# Reading an antibody interface through its substitutions

The starting design was an antibody Fv that the calculation could not seat on its target with confidence. That target was a putative Se/S carrier protein-like domain-containing protein from Ligilactobacillus salivarius, possibly just one domain of it. All structures and outcomes here were computed, and none was measured.

Target sequence: MKKQPFTMIVFNSTHAAIEASEILKNNKQVNRIVNTPGKIENGCGLSIYVNDTNIDKITEPIQSFFDDKKVKAIYSGEKEGLSRSYTLVKEI

Starting design: VH: EVKLLESGGGLVKPGGSLKLSCTASGISFSLSGMSWVRQIPEKRLEWVASISLLGKIHYPDSVAGRFTISRDNVRNILYLQMSSLRSEDTALYYCARGYRLSYWGQGTLVTVSS VL: DIVMTQAAFSNPVTLGTSASISCRSTKSLLDKYGQYRLYWYLQKPGQSPQLLIYQLTFRHSGVPNRFSSSGSGTDFTLRISRVEAEDVGVYYCAQANDYPRTFGGGTKLEIK

Modelled complex:
């Protein structure tokens, strides 16, 4: 099984996640909106999943969301088959 | 309004050392990568150092081992420690914010001359 | 290292007409995610560089839509429609596809 690294960005609101996802798509960054995993946060929420580990590149188009405190956290992760692991990279 | 202000430039002899500072305001400093870029007199821009949001550091071969980039996220200051300076290091040194180099300071002049 | 090549001067242009500035790289700037890591900067006289275009085609905030950029592979062009006096300066292309990040030598825009 290949290990597939990824980045996850956790948002403070569903509106912020949706808006950020569109900005990333407009900047040619492939991404998906996903439910925030329970391993990360107890409760409902949306996150952005990216198959890229270059966090500076990924986050630059949405820098205003960090400045405005709309991002809660950034995680790095690995997918191996059906298993996913998450490591906190930055808490905002 | 984003403001970056470099300081610490001056005249130094070959083999000497100098530490540059870049003070950032109007931005969330700790939430962005930062870079140093120098402009060699009359022409060329040359990237000389970057430090990512996560602290990952890169240098070109021309300065590797002689220059050290660091950042103080509490005081919002970016540093460039330069050692073993050579005449070809003479340049105007800019700090710049972000992966795209979206914001630039005004530069601080480093002159390496005997 | 990826070398970025620009002519030192553009053909002089009349105010209100179009200008084109070319940039060539020694390697393709298309990354494995289908993105071009090509950037354009303007340095007006007496000023520091300012970002115009990122990722080949996207205008930085506040950049007028008369600036556009296109290209593929190793050949890139910045176009300026309706050139204004404020557009005078040196235009640099740059790549961030591979380390070290590298800049072209700059192209000076000249007005007749």
């Amino acid at each position: 099984m290949k290990k597939q690294p990824f980045t996850m960005i956790v948002f403070n609101s569903t509106h912020a996640a949706i808006e950020a996802s569109e900005i990333l798509k407009n900047n040619k960054q492939v991404n998906r909106i996903v439910n925030t995993p329970g391993k990360i946060e107890n409760g409902c929420g949306l996150s952005i999943y990216v198959n890229d580990t270059n966090i500076d590149k990924i986050t630059e188009p949405i820098q205003s969301f960090f400045d405005d405190k709309k991002v809660k956290a950034i995680y790095s992760g690995e997918k191996e088959g059906l298993s996913r692991s998450y490591t906190l990279v930055k808490e905002i | 309004e984003v403001k970056l202000l470099e300081s610490g430039g001056g005249l130094v002899k070959p083999g000497g050392s100098l530490k540059l500072s870049c003070t950032a305001s109007g931005i969330s400093f700790s939430l962005s990568g930062m870079s140093w870029v120098r402009q060699i007199p009359e022409k060329r821009l040359e990237w000389v150092a970057s430090i990512s949001l996560l602290g990952k550091i890169h240098y070109p071969d021309s300065v590797a081992g002689r220059f050290t980039i660091s950042r103080d996220n509490v005081r919002n200051i970016l540093y460039l420690q330069m050692s073993s300076l050579r005449s070809e290091d003479t340049a105007l040194y800019y700090c710049a914010r972000g992966y795209r180099l979206s914001y630039w300071g005004q530069g601080t002049l480093v002159t390496v001359s005997s | 290292d990826i070398v970025m090549t620009q002519a030192a001067f553009s053909n002089p242009v009349t105010l209100g007409t179009s200008a084109s500035i070319s940039c060539r790289s020694t390697k393709s700037l298309l990354d494995k995610y289908g993105q071009y890591r090509l950037y354009w900067y303007l340095q007006k006289p007496g000023q520091s560089p300012q970002l115009l275009i990122y990722q080949l085609t996207f205008r930085h905030s506040g950049v007028p839509n008369r600036f556009s950029s296109s290209g593929s592979g190793t050949d890139f062009t910045l176009r300026i429609s309706r050139v204004e006096a404020e557009d005078v300066g040196v235009y640099y292309c740059a790549q961030a596809n591979d380390y070290p990040r590298t800049f072209g030598g700059g192209t000076k825009l000249e007005i007749k």

HC and LC mark the antibody's heavy and light chains, each numbered sequentially. Residues without a chain label belong to the target.

## Trial 1: HC Arg97Leu

HC Arg97, in CDR-H3, had no assignable partner when leucine replaced it. Predicted affinity fell. The variant also lacked a reliable pose, so contacts could not explain the loss.

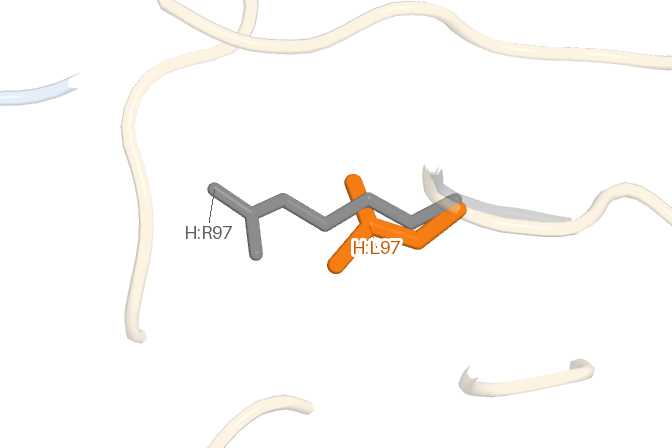
HC Arg97Leu, with the old binder laid onto the new pose, the old side chain gray and the new one orange; target residues, blue elsewhere, are too distant to appear. In every panel, a dashed line is a polar contact in that particular model; some don't hold up in repeat predictions, and the text doesn't count them.

## Trial 2: HC Ser28Glu and HC Ser30Ile

Two CDR-H1 serines with unknown contacts became an acidic residue and a branched hydrophobic one. The pair was disfavored by the calculation. Placement remained uncertain, and neither substitution could be singled out.

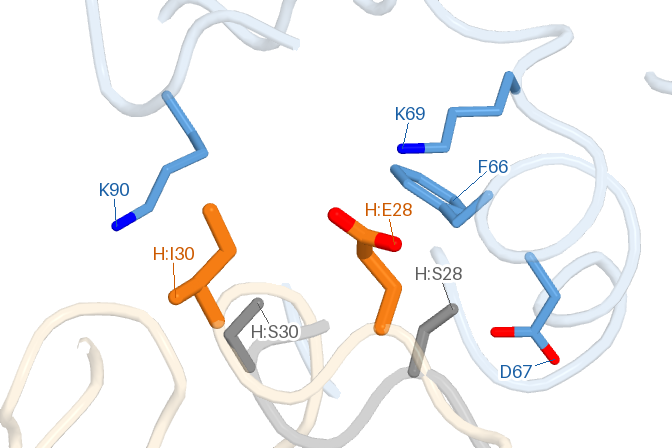
HC Ser28Glu and HC Ser30Ile with target Phe66, Asp67, Lys69 and Lys90.

## Trial 3: LC Gln35Asn

This substitution shortened a CDR-L1 amide side chain whose partners were undefined. The variant was predicted to bind worse. No dependable pose emerged to show why.

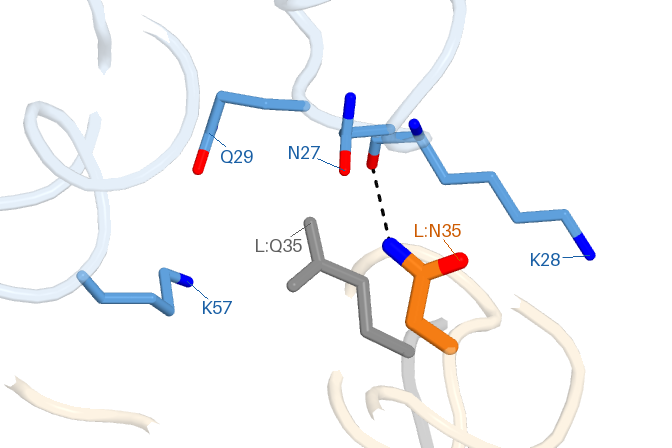
LC Gln35Asn with target Asn27, Lys28, Gln29 and Lys57.

## Trial 4: LC Tyr54Arg

Framework residue LC Tyr54, also without known contacts, traded its aromatic ring for a flexible, positive side chain. The result was a predicted loss. The binding geometry stayed unresolved, as did the cause.

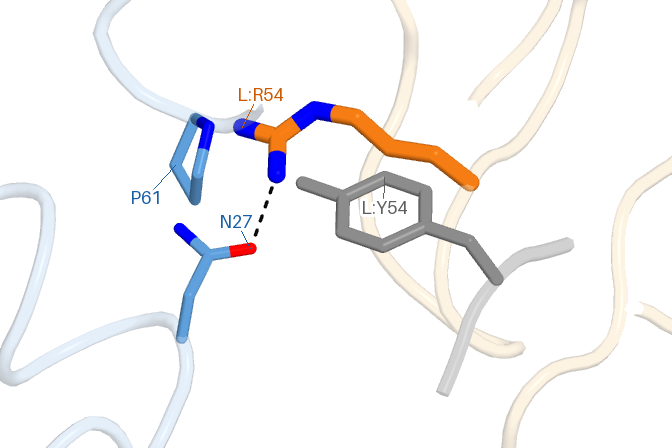
LC Tyr54Arg with target Asn27 and Pro61.

## Trial 5: HC Gly33Pro

Proline replaced a CDR-H1 glycine that had no established contact. Predicted affinity rose, and this variant became the running best.

The antibody now had a credible pose, with HC Pro33 resting against Asp56 in a target helix. Glycine allows many backbone conformations and proline few, so the substitution may have held the loop in a suitable shape while adding a small packing surface.

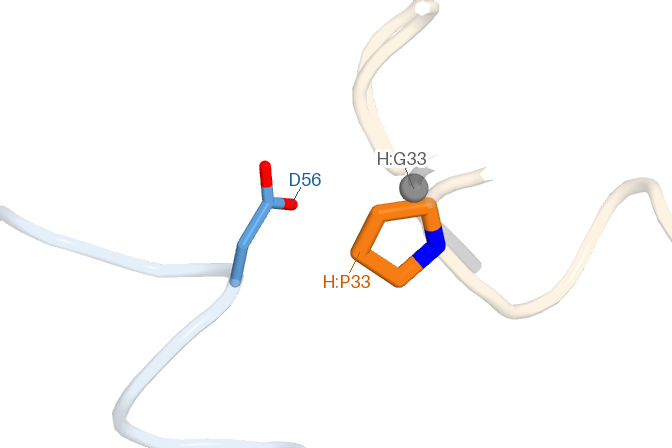
HC Gly33Pro with target Asp56.

## Trial 6: HC Ser32Asn

Next to that proline, HC Ser32 only grazed Gln63 before it was changed to asparagine. Predicted affinity decreased, and the pose became unreliable. So faint a contact hardly explained the loss, though the larger side chain may have disturbed the loop.

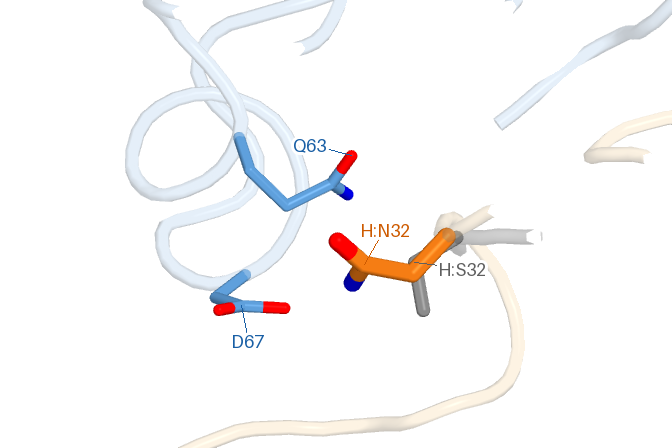
HC Ser32Asn with target Gln63 and Asp67.

## Trial 7: HC Leu53Phe and HC Tyr99Phe

HC Leu53, in CDR-H2, lay against Thr59 and made a backbone hydrogen bond with Asp56. HC Tyr99, in CDR-H3, packed against Asp56 and Lys57 and made a backbone hydrogen bond with Glu60. With both changed to phenylalanine, the design was predicted to bind worse.

It could no longer be placed confidently. Extra bulk at HC 53 or the missing hydroxyl at HC 99 could have been responsible.

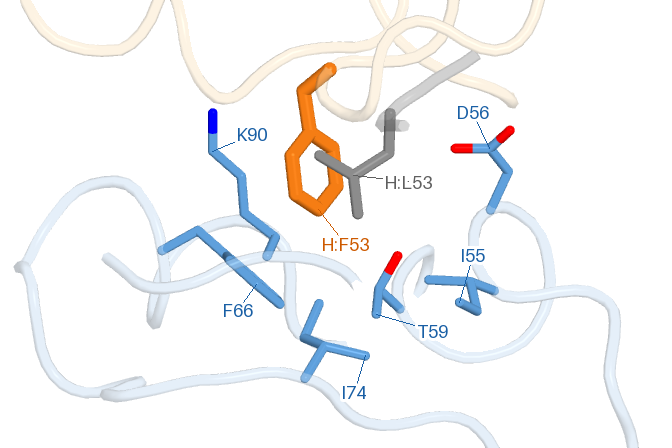
HC Leu53Phe with target Ile55, Asp56, Thr59, Phe66, Ile74 and Lys90.

## Trial 8: HC Leu31Val and HC Arg97Ile

In CDR-H1, HC Leu31 leaned on Phe66 and Ile92 and shared a backbone hydrogen bond with Gln63. HC Arg97 formed a salt bridge with Asp67. Substituting valine and isoleucine, respectively, brought a predicted loss.

The pose was again uncertain. Valine has less reach than leucine, and isoleucine cannot form a salt bridge. The latter explanation agreed with trial 1, although that trial had offered no pose to inspect.

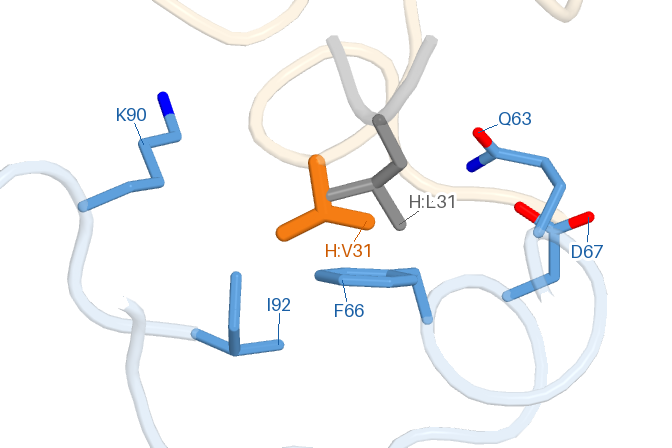
HC Leu31Val with target Gln63, Phe66, Asp67, Lys90 and Ile92.

## Trial 9: HC Leu31Ile and HC Gly98Leu

HC Leu31, with the same contacts, became isoleucine, while leucine replaced HC Gly98, a CDR-H3 residue that brushed Glu60. Predicted affinity was about unchanged, and the running best stood.

HC Ile31 kept Phe66 and Ile92 but lost the Gln63 bond, and HC Leu98 found no lasting partner. Other HC residues gave up contacts with Asp56 and gained ones with Glu60, Gln63 and Asp67, perhaps an even exchange.

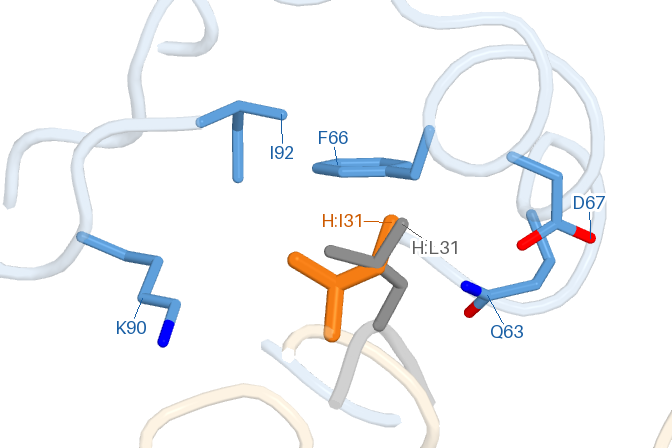
HC Leu31Ile with target Gln63, Phe66, Asp67, Lys90 and Ile92.

## Trial 10: LC Gln35Val and LC Tyr54Leu

LC Gln35 hydrogen-bonded to the backbone of Lys28, and LC Tyr54 to Asn27. When they became valine and leucine, predicted affinity fell sharply.

No trustworthy pose remained. Neither new side chain can form hydrogen bonds, which suggested that this edge of the site needed polar partners, though the two effects were not separated.

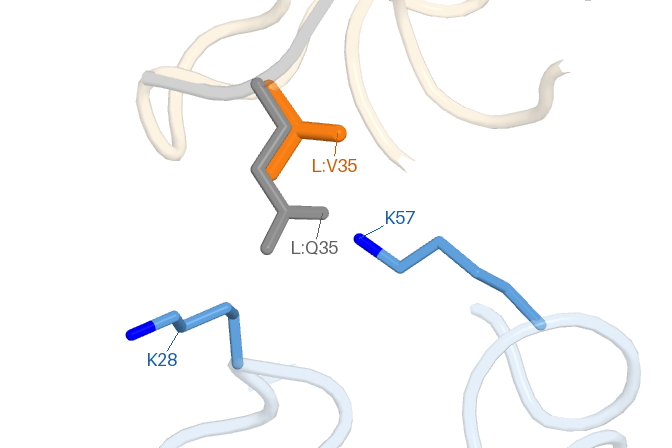
LC Gln35Val, with the variant laid onto the earlier design's pose, and target Lys28 and Lys57.

## Trial 11: HC Arg100Trp and LC Ala96Phe

HC Arg100, in CDR-H3, hydrogen-bonded to Asn27 and lay against Glu60, whereas LC Ala96, in CDR-L3, had no persistent target contact. Making both aromatic produced a large predicted gain and a new running best.

HC Trp100 gave up the hydrogen bond but covered Glu60 and Pro61. Packing also appeared between HC Tyr99 and Asn54, and between LC Tyr54 and Asn27. A broad indole plausibly suits the proline ring and the aliphatic part of glutamate. LC Phe96 still lacked a target partner but might have supported the loops, so the credit could not be divided.

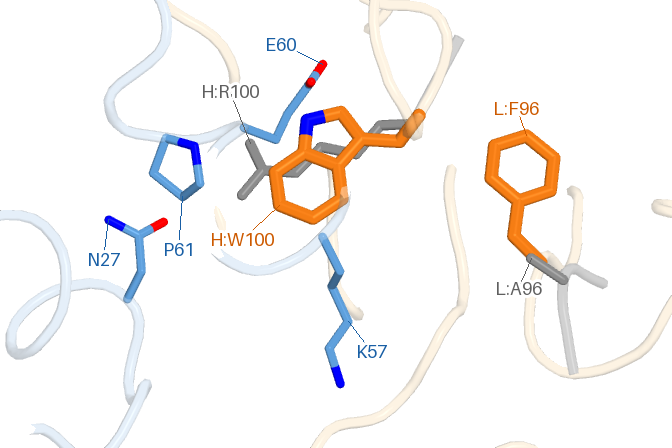
HC Arg100Trp and LC Ala96Phe with target Asn27, Lys57, Glu60 and Pro61.

## Trial 12: HC Phe29Val and HC Ser30Asp

In CDR-H1, HC Phe29 made no steady target contact, and HC Ser30 had a backbone hydrogen bond with Lys90, on a target strand. The change to valine and aspartate was favored by the calculation and carried forward.

HC Val29 stayed out of contact, and HC Asp30 kept the bond. HC Arg71 now sat near the like-charged Lys90, while HC Tyr99 stopped packing against Asn54. These contacts did not explain the gain, although an acid near Lys90 might have helped electrostatically.

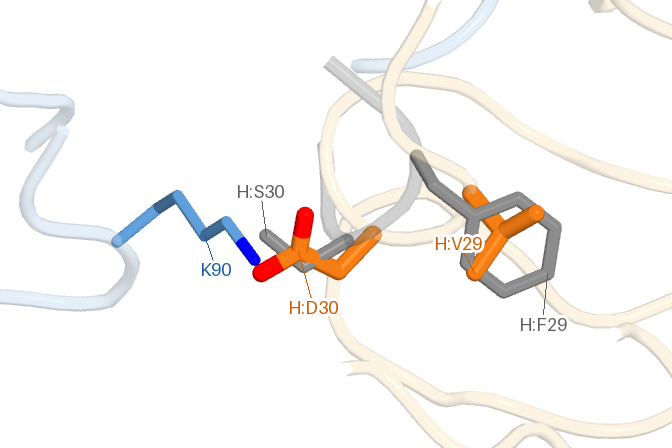
HC Ser30Asp and HC Phe29Val with target Lys90.

## Trial 13: HC His58Asn and LC Thr57Ser

Neither HC His58, in CDR-H2, nor LC Thr57, in CDR-L2, consistently touched the target. Substituting asparagine and serine left predicted affinity essentially level, and the pair was not kept. The new residues were equally uninvolved, which probably explained the tolerance.

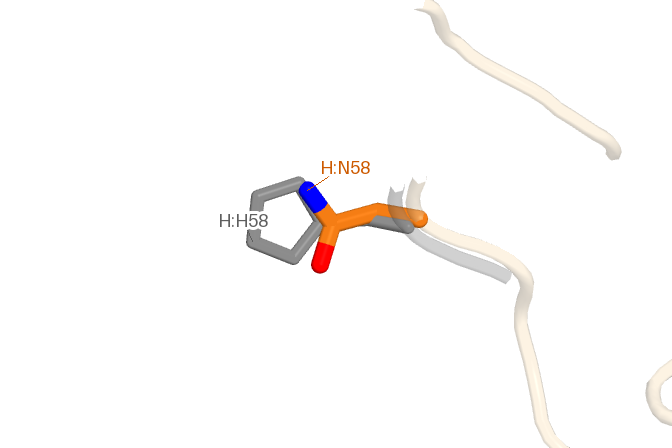
HC His58Asn, with no target residue near enough to be drawn.

## Trial 14: HC Ser32Gly and LC Asp31Ser

HC Ser32, still skimming Gln63, became glycine. Serine replaced LC Asp31, a CDR-L1 residue that formed a salt bridge with Lys57 but lay near the like-charged Asp52. The variant was predicted to bind far worse.

HC Gly32 kept the faint contact, LC Ser31 lost its hold on the target, and HC Arg97 stopped packing against Gln63. New HC contacts with Asp67 and Lys90 did not compensate. The missing salt bridge or a looser CDR-H1 could have contributed.

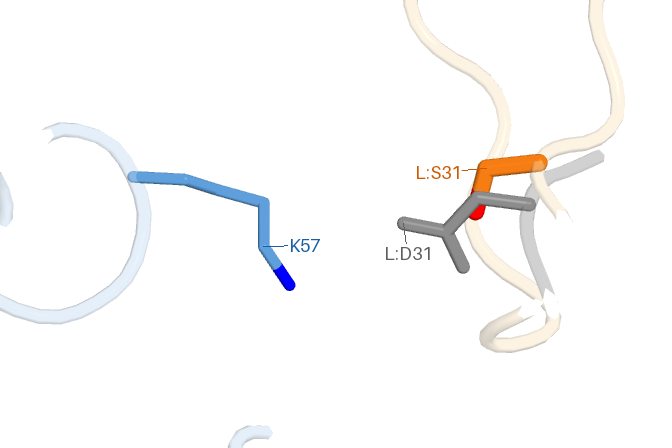
LC Asp31Ser with target Lys57.

## Trial 15: HC Ile27Gln and LC Tyr54Leu

HC Ile27, in CDR-H1, scarcely reached Asp67, while LC Tyr54 both packed against Asn27 and hydrogen-bonded to it. With glutamine and leucine in their places, predicted affinity decreased.

HC Gln27 packed against Asp67, but LC Leu54 lost contact with the target. Elsewhere, HC contacts with Gln63, Phe66, Asp67 and Ile92 were rearranged. Every variant lacking LC Tyr54 had fared worse, suggesting that its ring and hydroxyl suited Asn27.

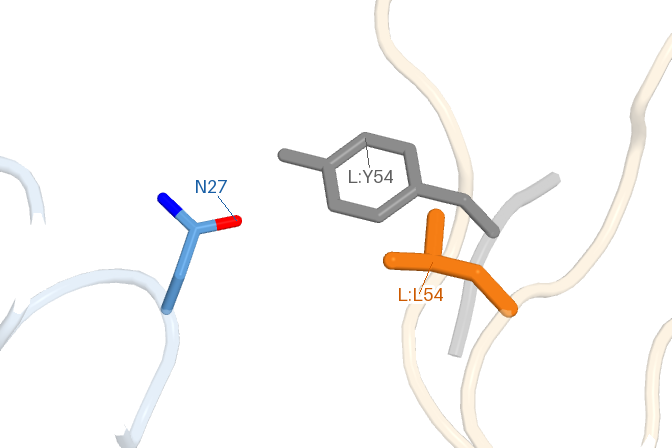
LC Tyr54Leu with target Asn27.

## Trial 16: LC Tyr33Asn and LC Thr57Ser

LC Tyr33, in CDR-L1, rested against Asp52 in a target loop, and LC Thr57 had no regular partner. Changing them to asparagine and serine made little difference to predicted affinity, so the running best stayed.

LC Asn33 hydrogen-bonded to Asp52, and new bonds joined HC Trp100 to Glu60 and LC Gln35 to Asn27. HC Tyr99 lost its bond to Asn54, while LC Asp31 lost both its salt bridge and its unfavorable proximity to Asp52. These changes apparently balanced, so that salt bridge alone may not have explained trial 14.

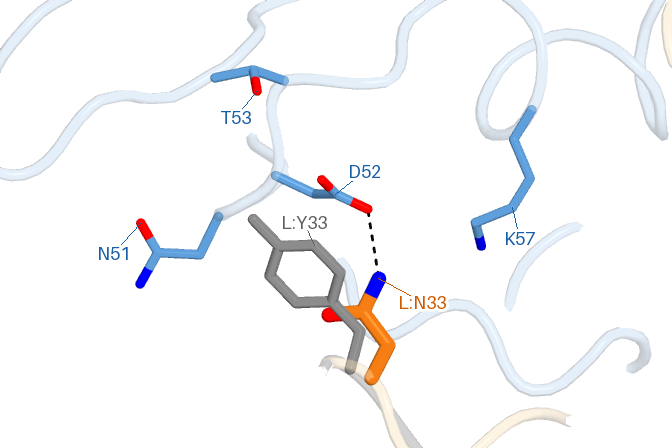
LC Tyr33Asn with target Asn51, Asp52, Thr53 and Lys57.

## What the predictions favored

The overall best came from trial 12 and carried HC Phe29Val, HC Ser30Asp, HC Gly33Pro, HC Arg100Trp and LC Ala96Phe. It had a confident pose and was predicted to bind far better than the start.

Final design: VH: EVKLLESGGGLVKPGGSLKLSCTASGISVDLSPMSWVRQIPEKRLEWVASISLLGKIHYPDSVAGRFTISRDNVRNILYLQMSSLRSEDTALYYCARGYWLSYWGQGTLVTVSS VL: DIVMTQAAFSNPVTLGTSASISCRSTKSLLDKYGQYRLYWYLQKPGQSPQLLIYQLTFRHSGVPNRFSSSGSGTDFTLRISRVEAEDVGVYYCAQFNDYPRTFGGGTKLEIK

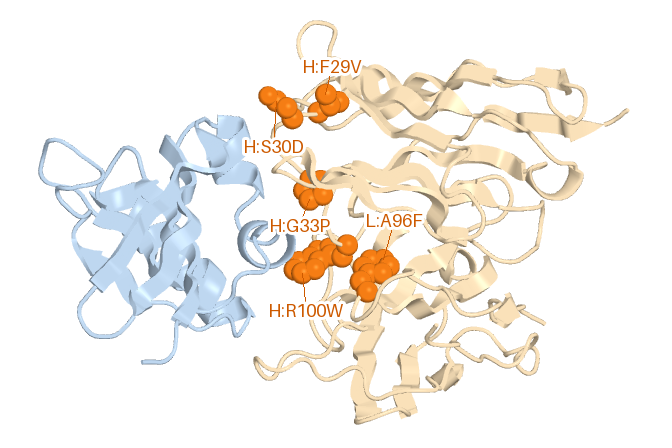
The final complex, with the target pale blue, the binder pale orange and side chains that differ from the start as orange spheres.

Along the target's helical surface, the predictions favored proline at HC 33 against Asp56, aromatics at HC 99 and HC 100 over Lys57, Glu60 and Pro61, and arginine at HC 97 opposite Asp67. Aliphatic side chains completed the HC interface: leucine or possibly isoleucine at HC 31 by Ile92, leucine at HC 53 by Asp56, and the untested HC Leu54 against Ile55, Val89 and Lys90. The LC supplied polar partners, with LC Tyr54 at Asn27, and LC Asp31 and LC Gln35 at Lys57.

The calculation disfavored variants that replaced HC Ser32, uncharged HC 97, enlarged HC 53 or altered those polar LC residues. Many such substitutions came in pairs, so the best-supported single preference was proline over glycine at HC 33.